# Substitutions in a minibinder against a MIP18 family-like protein

The target is a MIP18 family-like domain-containing protein from Bacteroidota.

Target sequence: MIISLTEPYSNEKLKAQQALYNVIDPELFVNVVDLGLIYEIAFGDDDSISVTMTLSTPHCPMGEAITNGVKNALEMTFPGKKADINLTFDPPWSFEMLTEEGRAQLGV

Starting minibinder: MSAVIMHLILLLNALRLISRNVVNAPPGDRRLIRRKERDFNLAKDRGLRRFDEYEDLVRGDRRDRRDWRRLRREFERVARRMDRFIRRRNQ

In silico complex, binder last:
């Protein structure tokens, strides 16, 4: 995920991304940002946070744990805001979405 | 490469990462060592369960079945090597 410093809510988006480094995929033991699972974070004027994200496979049984972890991390970081998770598989996740650090940790 | 096979590759490499963390834990921090060994056991058990669950999903593709078998063998090899390492350290 790339955040422009001139876009609306850029500071909140950067803070959100930083918090998500603490959300760990429980099977891969890598944070969701370095796995490239976060496609978009959007802040609304109505105290809403909308996260568009994916999983490494549609068959992942840990998907609820991961998405709940994202939701909880954002709501802890932004008291008074409600985070909603939009799970998508378009585009499908691939190794290219890993950050440099994620690739290093996973040896791909 | 199918999404299933990509995920199994990630599980194998995650087990390797966790194994390195067990091996490299500071020898004087026994609480940390036990936690890392517990994490390894969880990763091993979850990974083998995921291999079992995915067996049906690869059944229709000869390449994927071959990759599934190869990756499972390697995953089990890493797991056995680490099981021996942990036993020796805990003697």
């Amino acid at each position: 995920m790339i955040i422009s410093l001139t876009e609306p809510y850029s500071n909140e988006k950067l803070k959100a991304q930083q918090a998500l480094y603490n959300v760990i995929d429980p099977e891969l033991f890598v944070n969701v940002v370095d796995l490239g699972l976060i496609y978009e974070i959007a802040f609304g004027d109505d105290d809403s946070i909308s996260v568009t994200m994916t999983l490494s496979t549609p068959h992942c049984p840990m998907g609820e744990a991961i998405t709940n972890g994202v939701k909880n991390a954002l709501e802890m970081t932004f008291p008074g805001k409600k985070a909603d998770i939009n799970l998508t598989f378009d585009p499908p996740w691939s190794f290219e979405m890993l950050t440099e650090e994620g690739r290093a940790q996973l040896g791909v | 490469m199918s999404a299933v096979i990509m995920h199994l590759i990630l599980l194998l490499n995650a087990l390797r990462l966790i194994s390195r963390n067990v091996v490299n834990a500071p020898p004087g921090d026994r609480r940390l060592i036990r936690r890392k060994e517990r994490d390894f056991n969880l990763a091993k058990d979850r990974g083998l369960r995921r291999f079992d669950e995915y067996e049906d999903l690869v059944r229709g593709d000869r390449r994927d079945r071959r990759d599934w078998r190869r990756l499972r063998r390697e995953f089990e090899r890493v797991a056995r090597r680490m099981d021996r390492f942990i036993r020796r350290r805990n003697q």

All structures and binding outcomes here are computed, and none has been measured.

## Design 1: L10W

The takeaway for L10W is that predicted binding deteriorates sharply from the starting design, which remains our reference. The binder's Leu10, on helix 1, nestles among the target's hydrophobic Leu28, Trp93, Phe95 and Leu106. With tryptophan there, the complex cannot be modelled reliably. The large indole ring may overfill this pocket.

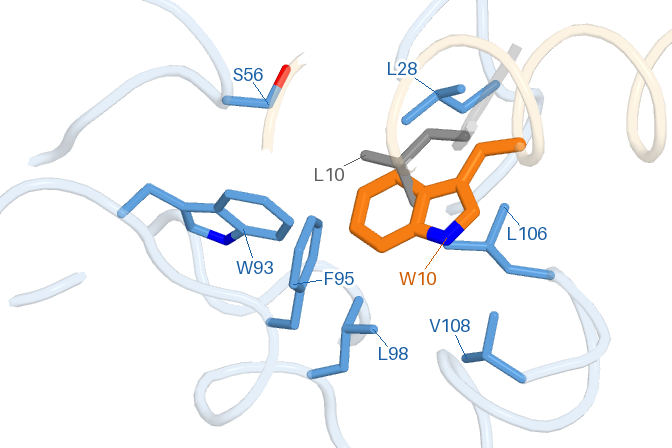
L10W near the target's Leu28, Trp93, Phe95 and Leu106, with the old side chain gray, the new one orange and target residues blue. The close-ups each come from a single predicted structure, whose polar contacts are dashed; the description keeps to bonds found in a majority of the models.

## Design 2: A3S

Set against the reference, A3S has far superior predicted binding. Ala3, near the start of helix 1, only grazes the target's Thr57 and Pro58. Serine rests against Thr57 and hydrogen-bonds to it, probably helping to anchor this end of the helix with little added bulk. The binder's Val4 also gains contact with the target's His59, while its Ala43 loses the target's Phe29. This design becomes the reference.

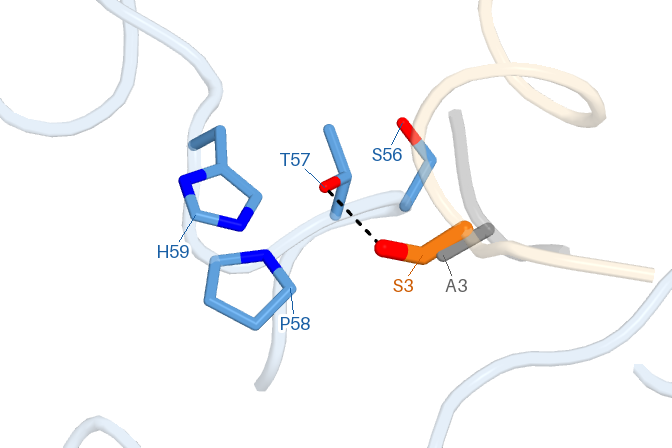
A3S beside the target's Thr57, Pro58 and His59.

## Design 3: S3M

The S3M variant is expected to bind much less tightly than the reference. Methionine lies against the target's Thr57 and Pro58 but gives up serine's hydrogen bond. Extra nonpolar contact seems a poor exchange for that bond, so Ser3 stays.

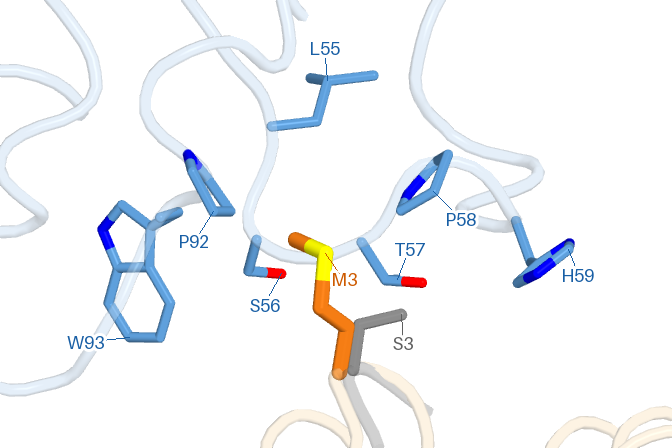
S3M with the target's Thr57, Pro58 and Trp93.

## Design 4: L10K

With L10K, predicted binding falls steeply. Leucine's contacts with the target's Leu28, Trp93 and Phe95 give way to an uncertain binding arrangement. Burying a charged amine among these side chains would strip it of water without offering a partner, a likely reason for the loss.

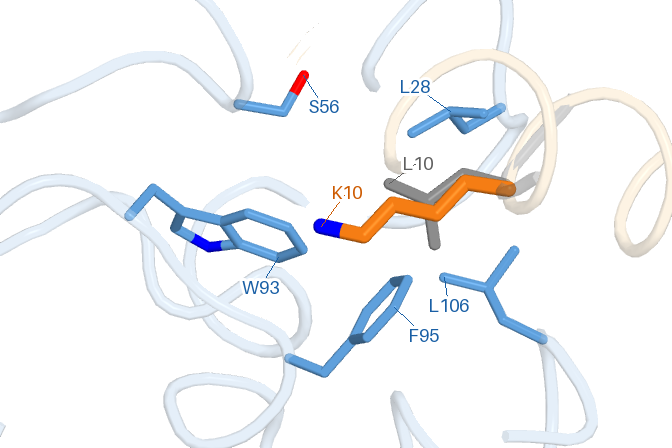
L10K laid onto the earlier design's pose, near the target's Leu28, Trp93 and Phe95.

## Design 5: R50N

R50N and the reference are about equal in predicted binding. Arg50, on helix 2, forms a salt bridge with the target's Glu27 and touches its Pro61. Asparagine keeps the Pro61 contact and hydrogen-bonds to Glu27, suggesting that a neutral polar partner can serve as well as a charged one. With no clear gain, Arg50 is retained.

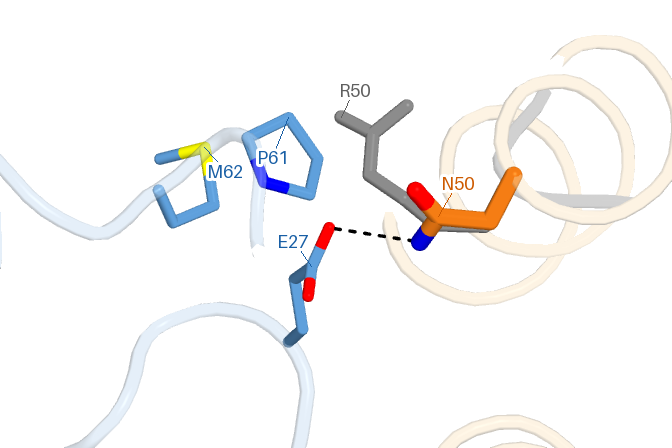
R50N beside the target's Glu27 and Pro61.

## Design 6: L10I

The L10I variant is predicted to bind far more weakly than the reference. Isoleucine keeps leucine's contacts with the target's Leu28, Trp93 and Phe95 and adds Leu106, so the contacts alone do not explain the drop. Its branch lies closer to the backbone, which may suit the pocket or the helix less well.

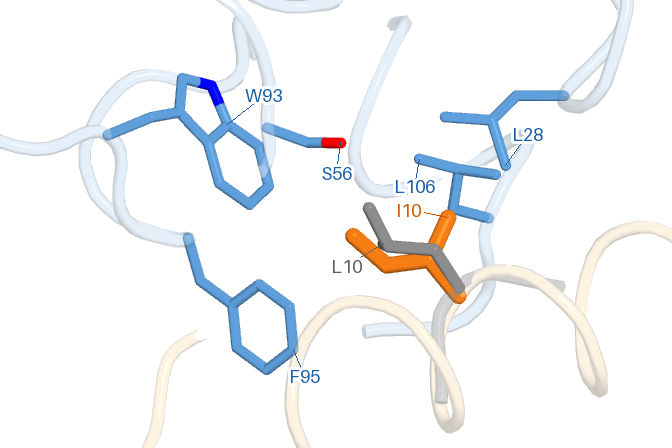
L10I among the target's Leu28, Trp93, Phe95 and Leu106.

## Design 7: S3I

For S3I, computed binding worsens greatly. Isoleucine still touches the target's Thr57 but has no hydroxyl to bond with it. The binder's Val4 also loses the target's His59, and contacts gained by the binder's Leu10 and Ala43 apparently do not compensate. As with methionine, a larger nonpolar group fails to replace serine.

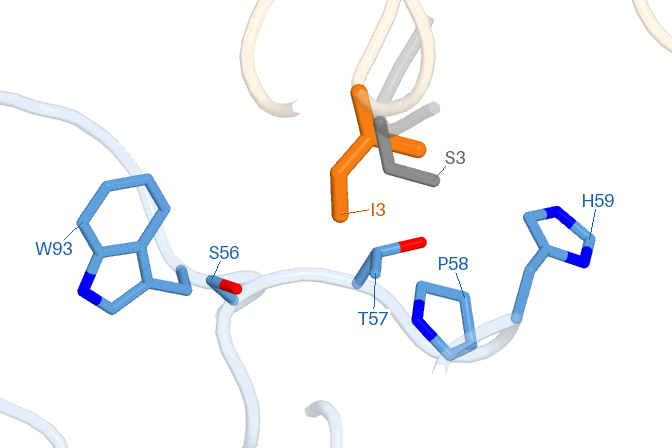
S3I next to the target's Thr57, Pro58 and His59.

## Design 8: L10F

Compared with the reference, L10F has far inferior predicted binding. Where leucine fits against the target's Leu28, Trp93 and Phe95, phenylalanine yields no dependable model of the complex. Aromatic neighbours can look like an invitation to add a ring, but this space probably cannot accommodate one comfortably.

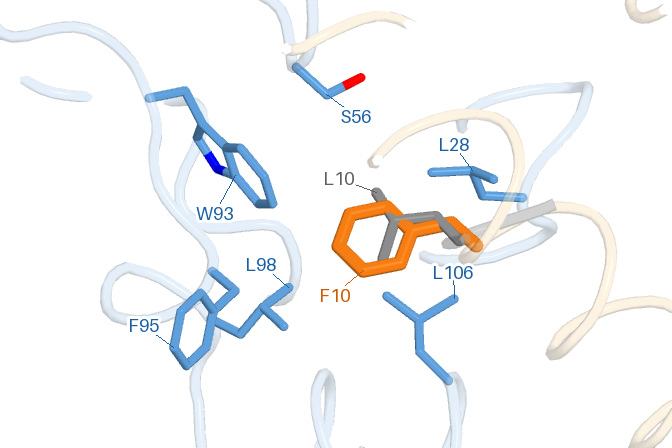
L10F with the target's Leu28, Trp93, Phe95 and Leu106.

## Design 9: L10R

The L10R variant is expected to hold the target much less tightly. Its placement is too uncertain to say what replaces leucine's contacts. Arginine is long and charged, and both properties seem ill suited to the hydrophobic pocket around the target's Leu28, Trp93 and Phe95.

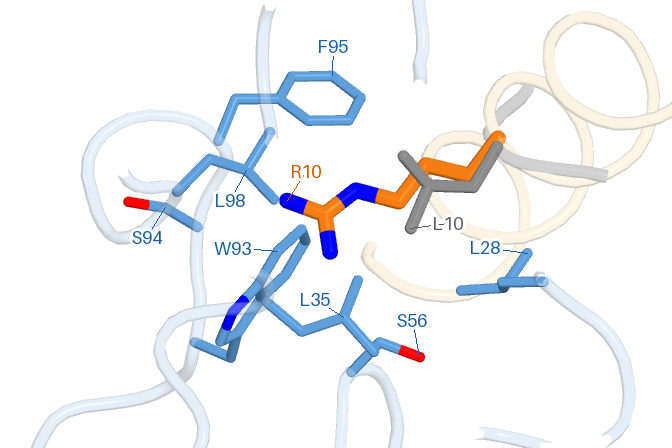
L10R laid onto the earlier design's pose, near the target's Leu28, Trp93 and Phe95.

## Design 10: Y54L

The result for Y54L is a large decline in predicted binding. Tyr54, on helix 2, leans against the target's His59, which leucine hardly reaches. On helix 1, Ser3 loses its hold on the target's Thr57, and Val4 loses the target's His59. The tyrosine ring may therefore help seat both helices against this loop, and it is kept.

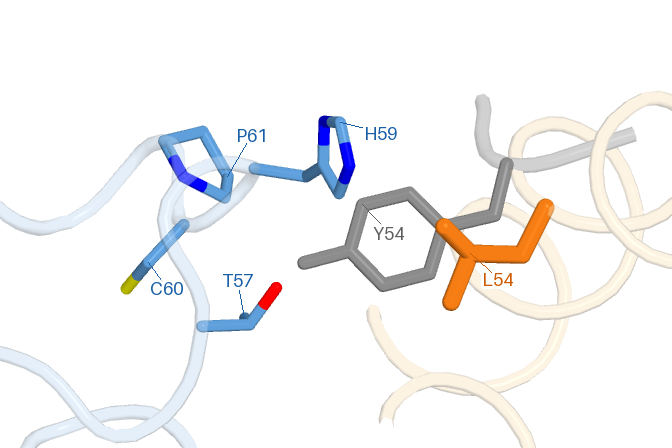
Y54L beside the target's Thr57, His59 and Pro61.

## Design 11: L57F

Measured only by prediction, L57F binds much as the reference does. Both leucine and phenylalanine at this helix 2 position touch the target's His59, and the binder's Met6 picks up a contact with the target's Trp93. There appears to be room for a ring but no reward for it, so Leu57 stays.

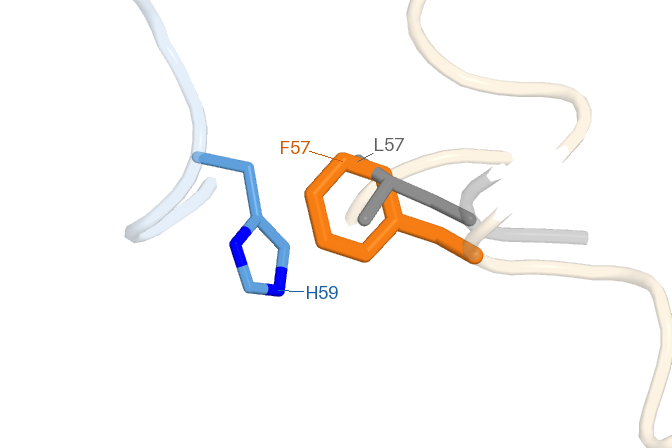
L57F next to the target's His59.

## Design 12: L10N

The L10N variant is predicted to bind far less tightly than the reference, and no reliable arrangement emerges for it. Asparagine is close to leucine in size but presents a polar amide to the target's Leu28, Trp93 and Phe95. This suggests that the pocket needs hydrophobic character as well as the right shape.

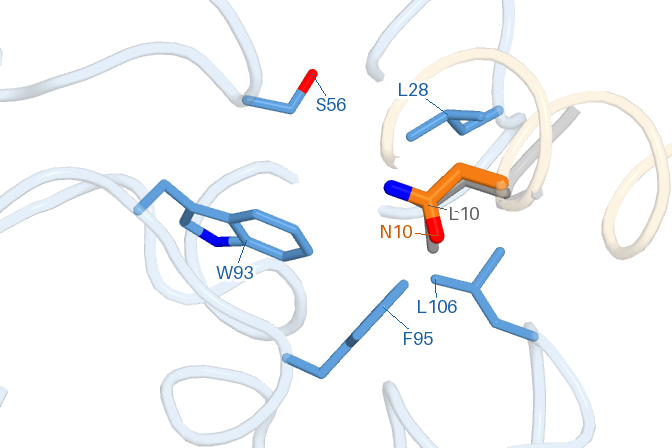
L10N among the target's Leu28, Trp93 and Phe95.

## Design 13: L57I

With L57I, predicted binding holds steady. Isoleucine preserves leucine's contact with the target's His59. The same exchange is costly at binder position 10, so a substitution is only as conservative as its surroundings allow. The reference is unchanged.

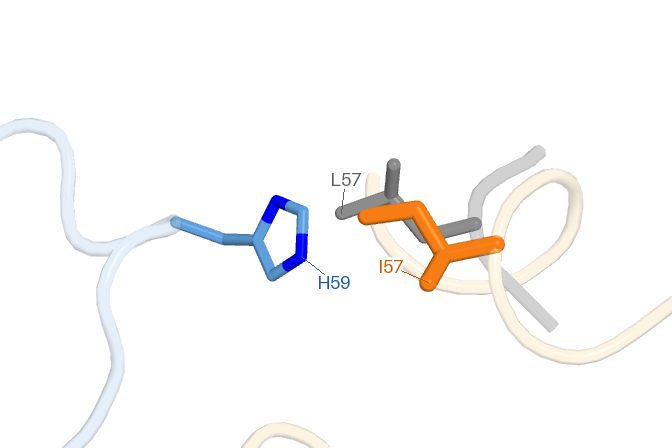
L57I beside the target's His59.

## Design 14: S3K

Against the reference, S3K shows much poorer predicted binding. Lysine loses the hydrogen bond to the target's Thr57 and only brushes its Pro58 and Pro92. Along helix 1, the binder's Val4, Ile9 and Leu11 lose contact with the target's His59, Phe95 and Leu28, respectively. A long polar side chain apparently cannot do the job of a short hydroxyl.

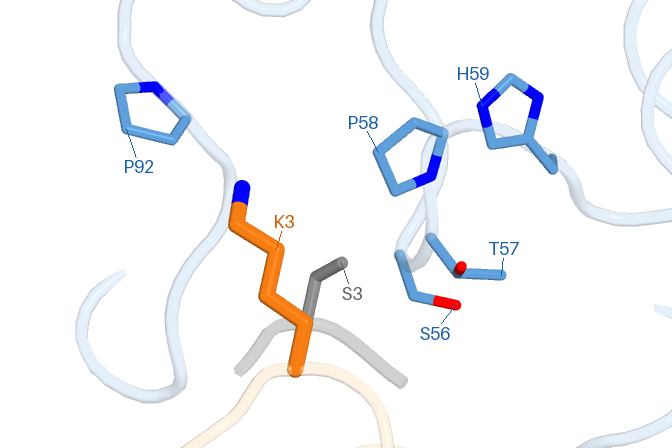
S3K near the target's Thr57, Pro58 and Pro92.

## Design 15: L17R

The L17R variant is expected to bind more tightly than the reference. Leu17, on helix 1, simply touches the target's Gln105. Arginine keeps that contact and hydrogen-bonds to the backbones of the target's Leu28 and Gln105. Its reach and hydrogen-bond donors let it bridge separate stretches of the target, a plausible source of the gain. The binder's Leu10 and Ala43 also regain the target's Leu106 and Phe29, respectively. This design, carrying Ser3 and Arg17, becomes the reference.

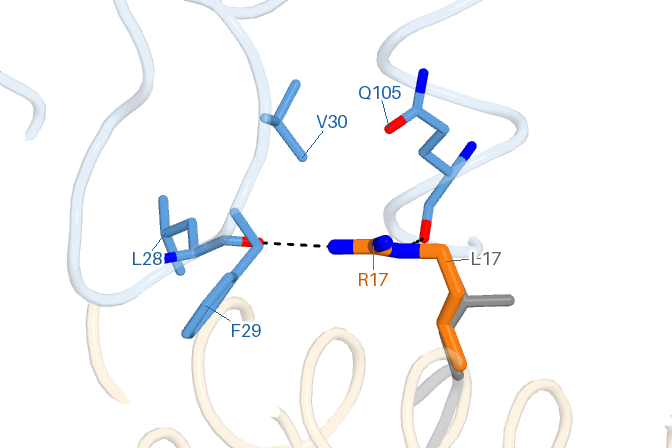
L17R with the target's Leu28, Phe29, Val30 and Gln105.

## Design 16: L57I

Applied to the current reference, L57I leaves predicted binding about level. Isoleucine again takes over leucine's contact with the target's His59, while the binder's His7 loses the target's Cys60 at no evident cost. Leu57 is retained.

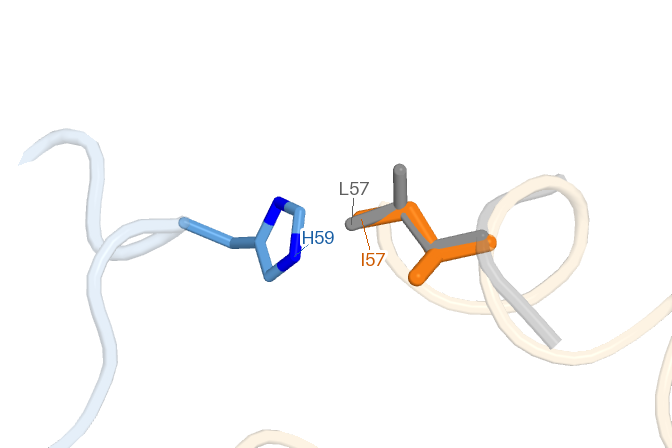
L57I alongside the target's His59.

## Design 17: L10F

Set against the current reference, L10F is far weaker in predicted binding. This time phenylalanine can be placed, touching the target's Leu28, Trp93 and Leu106 but missing Phe95. The binder's Ser3 and His7 lose the target's Thr57 and Cys60, respectively. Its Arg17 gains a bond to the target's Phe29 backbone and its Arg46 a contact with the target's Pro26, seemingly too little to offset a ring that unsettles helix 1.

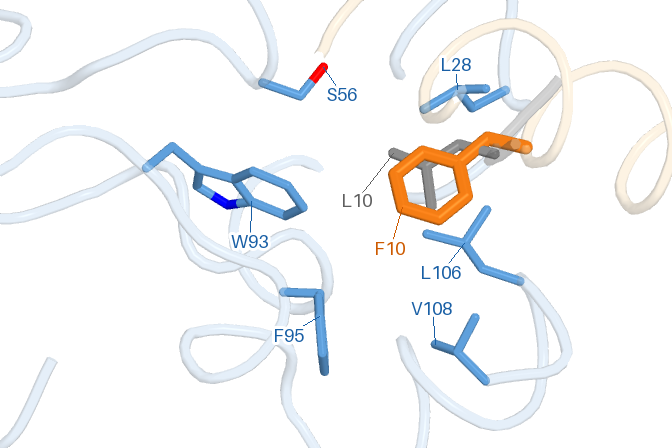
L10F among the target's Leu28, Trp93, Phe95 and Leu106.

## Design 18: R50W

The R50W variant is predicted to bind much less tightly than the reference. Tryptophan trades the salt bridge with the target's Glu27 for a hydrogen bond and spreads across its His59, Cys60 and Pro61. Meanwhile, the binder's Ser3 loses the target's Thr57, and its His7 loses the target's Cys60. Since neutral asparagine is tolerated here, bulk is a likelier cause than lost charge. Arg50 stays.

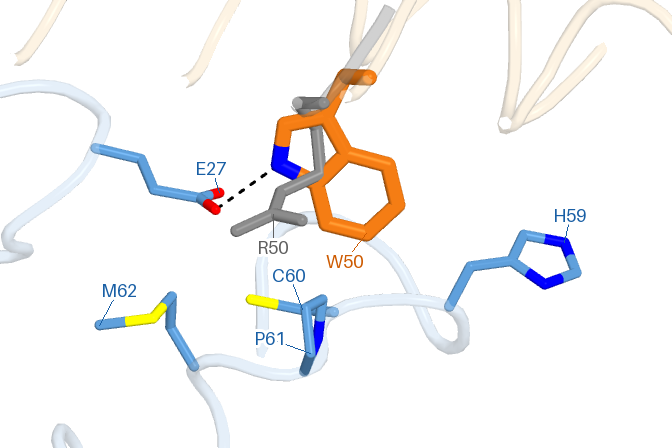
R50W beside the target's Glu27, His59, Cys60 and Pro61.

## The final design

The best design overall is Design 15, which combines A3S and L17R. Its interface is modelled with confidence, and its predicted binding is far stronger than that of the starting design.

Final minibinder: MSSVIMHLILLLNALRRISRNVVNAPPGDRRLIRRKERDFNLAKDRGLRRFDEYEDLVRGDRRDRRDWRRLRREFERVARRMDRFIRRRNQ

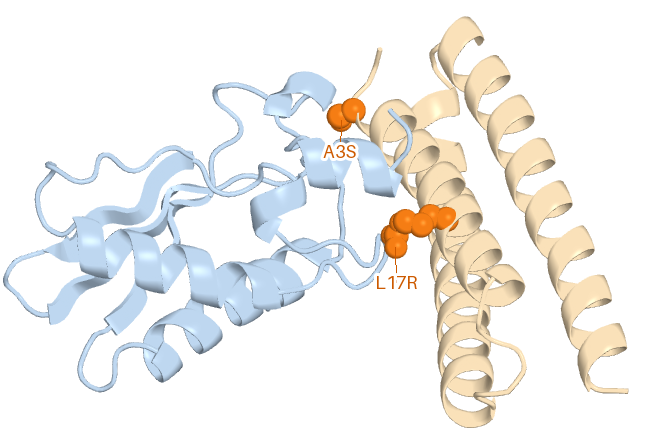
The final complex, with the target pale blue, the binder pale orange and the A3S and L17R side chains as orange spheres.

## What this target wants from a binder

On helix 1, the predictions favor leucine at position 10, facing the target's Leu28, Trp93, Phe95 and Leu106. Every aromatic, charged or polar replacement tried there fares much worse, as does isoleucine. On either side, they favor hydrogen bonds of suitable reach: a short serine at position 3 for the target's Thr57, and a long arginine at position 17 for the target's Leu28 and Gln105 backbones.

On helix 2, they favor tyrosine over leucine at position 54, against the target's His59. Position 50 accepts arginine or asparagine as a partner for the target's Glu27, and position 57 accepts leucine, isoleucine or phenylalanine.

Other modelled contacts go untested by substitution. These include hydrogen bonds from the binder's His7, Asn13 and Arg46 to the target's Glu27, Leu106 backbone and Pro26 backbone, respectively, and the binder's Ile18, Asp39 and Ala43 around the target's Phe29.

The predictions argue against larger side chains at position 3, tryptophan at position 50, and any added local contact that comes at the expense of the bond between the binder's Ser3 and the target's Thr57.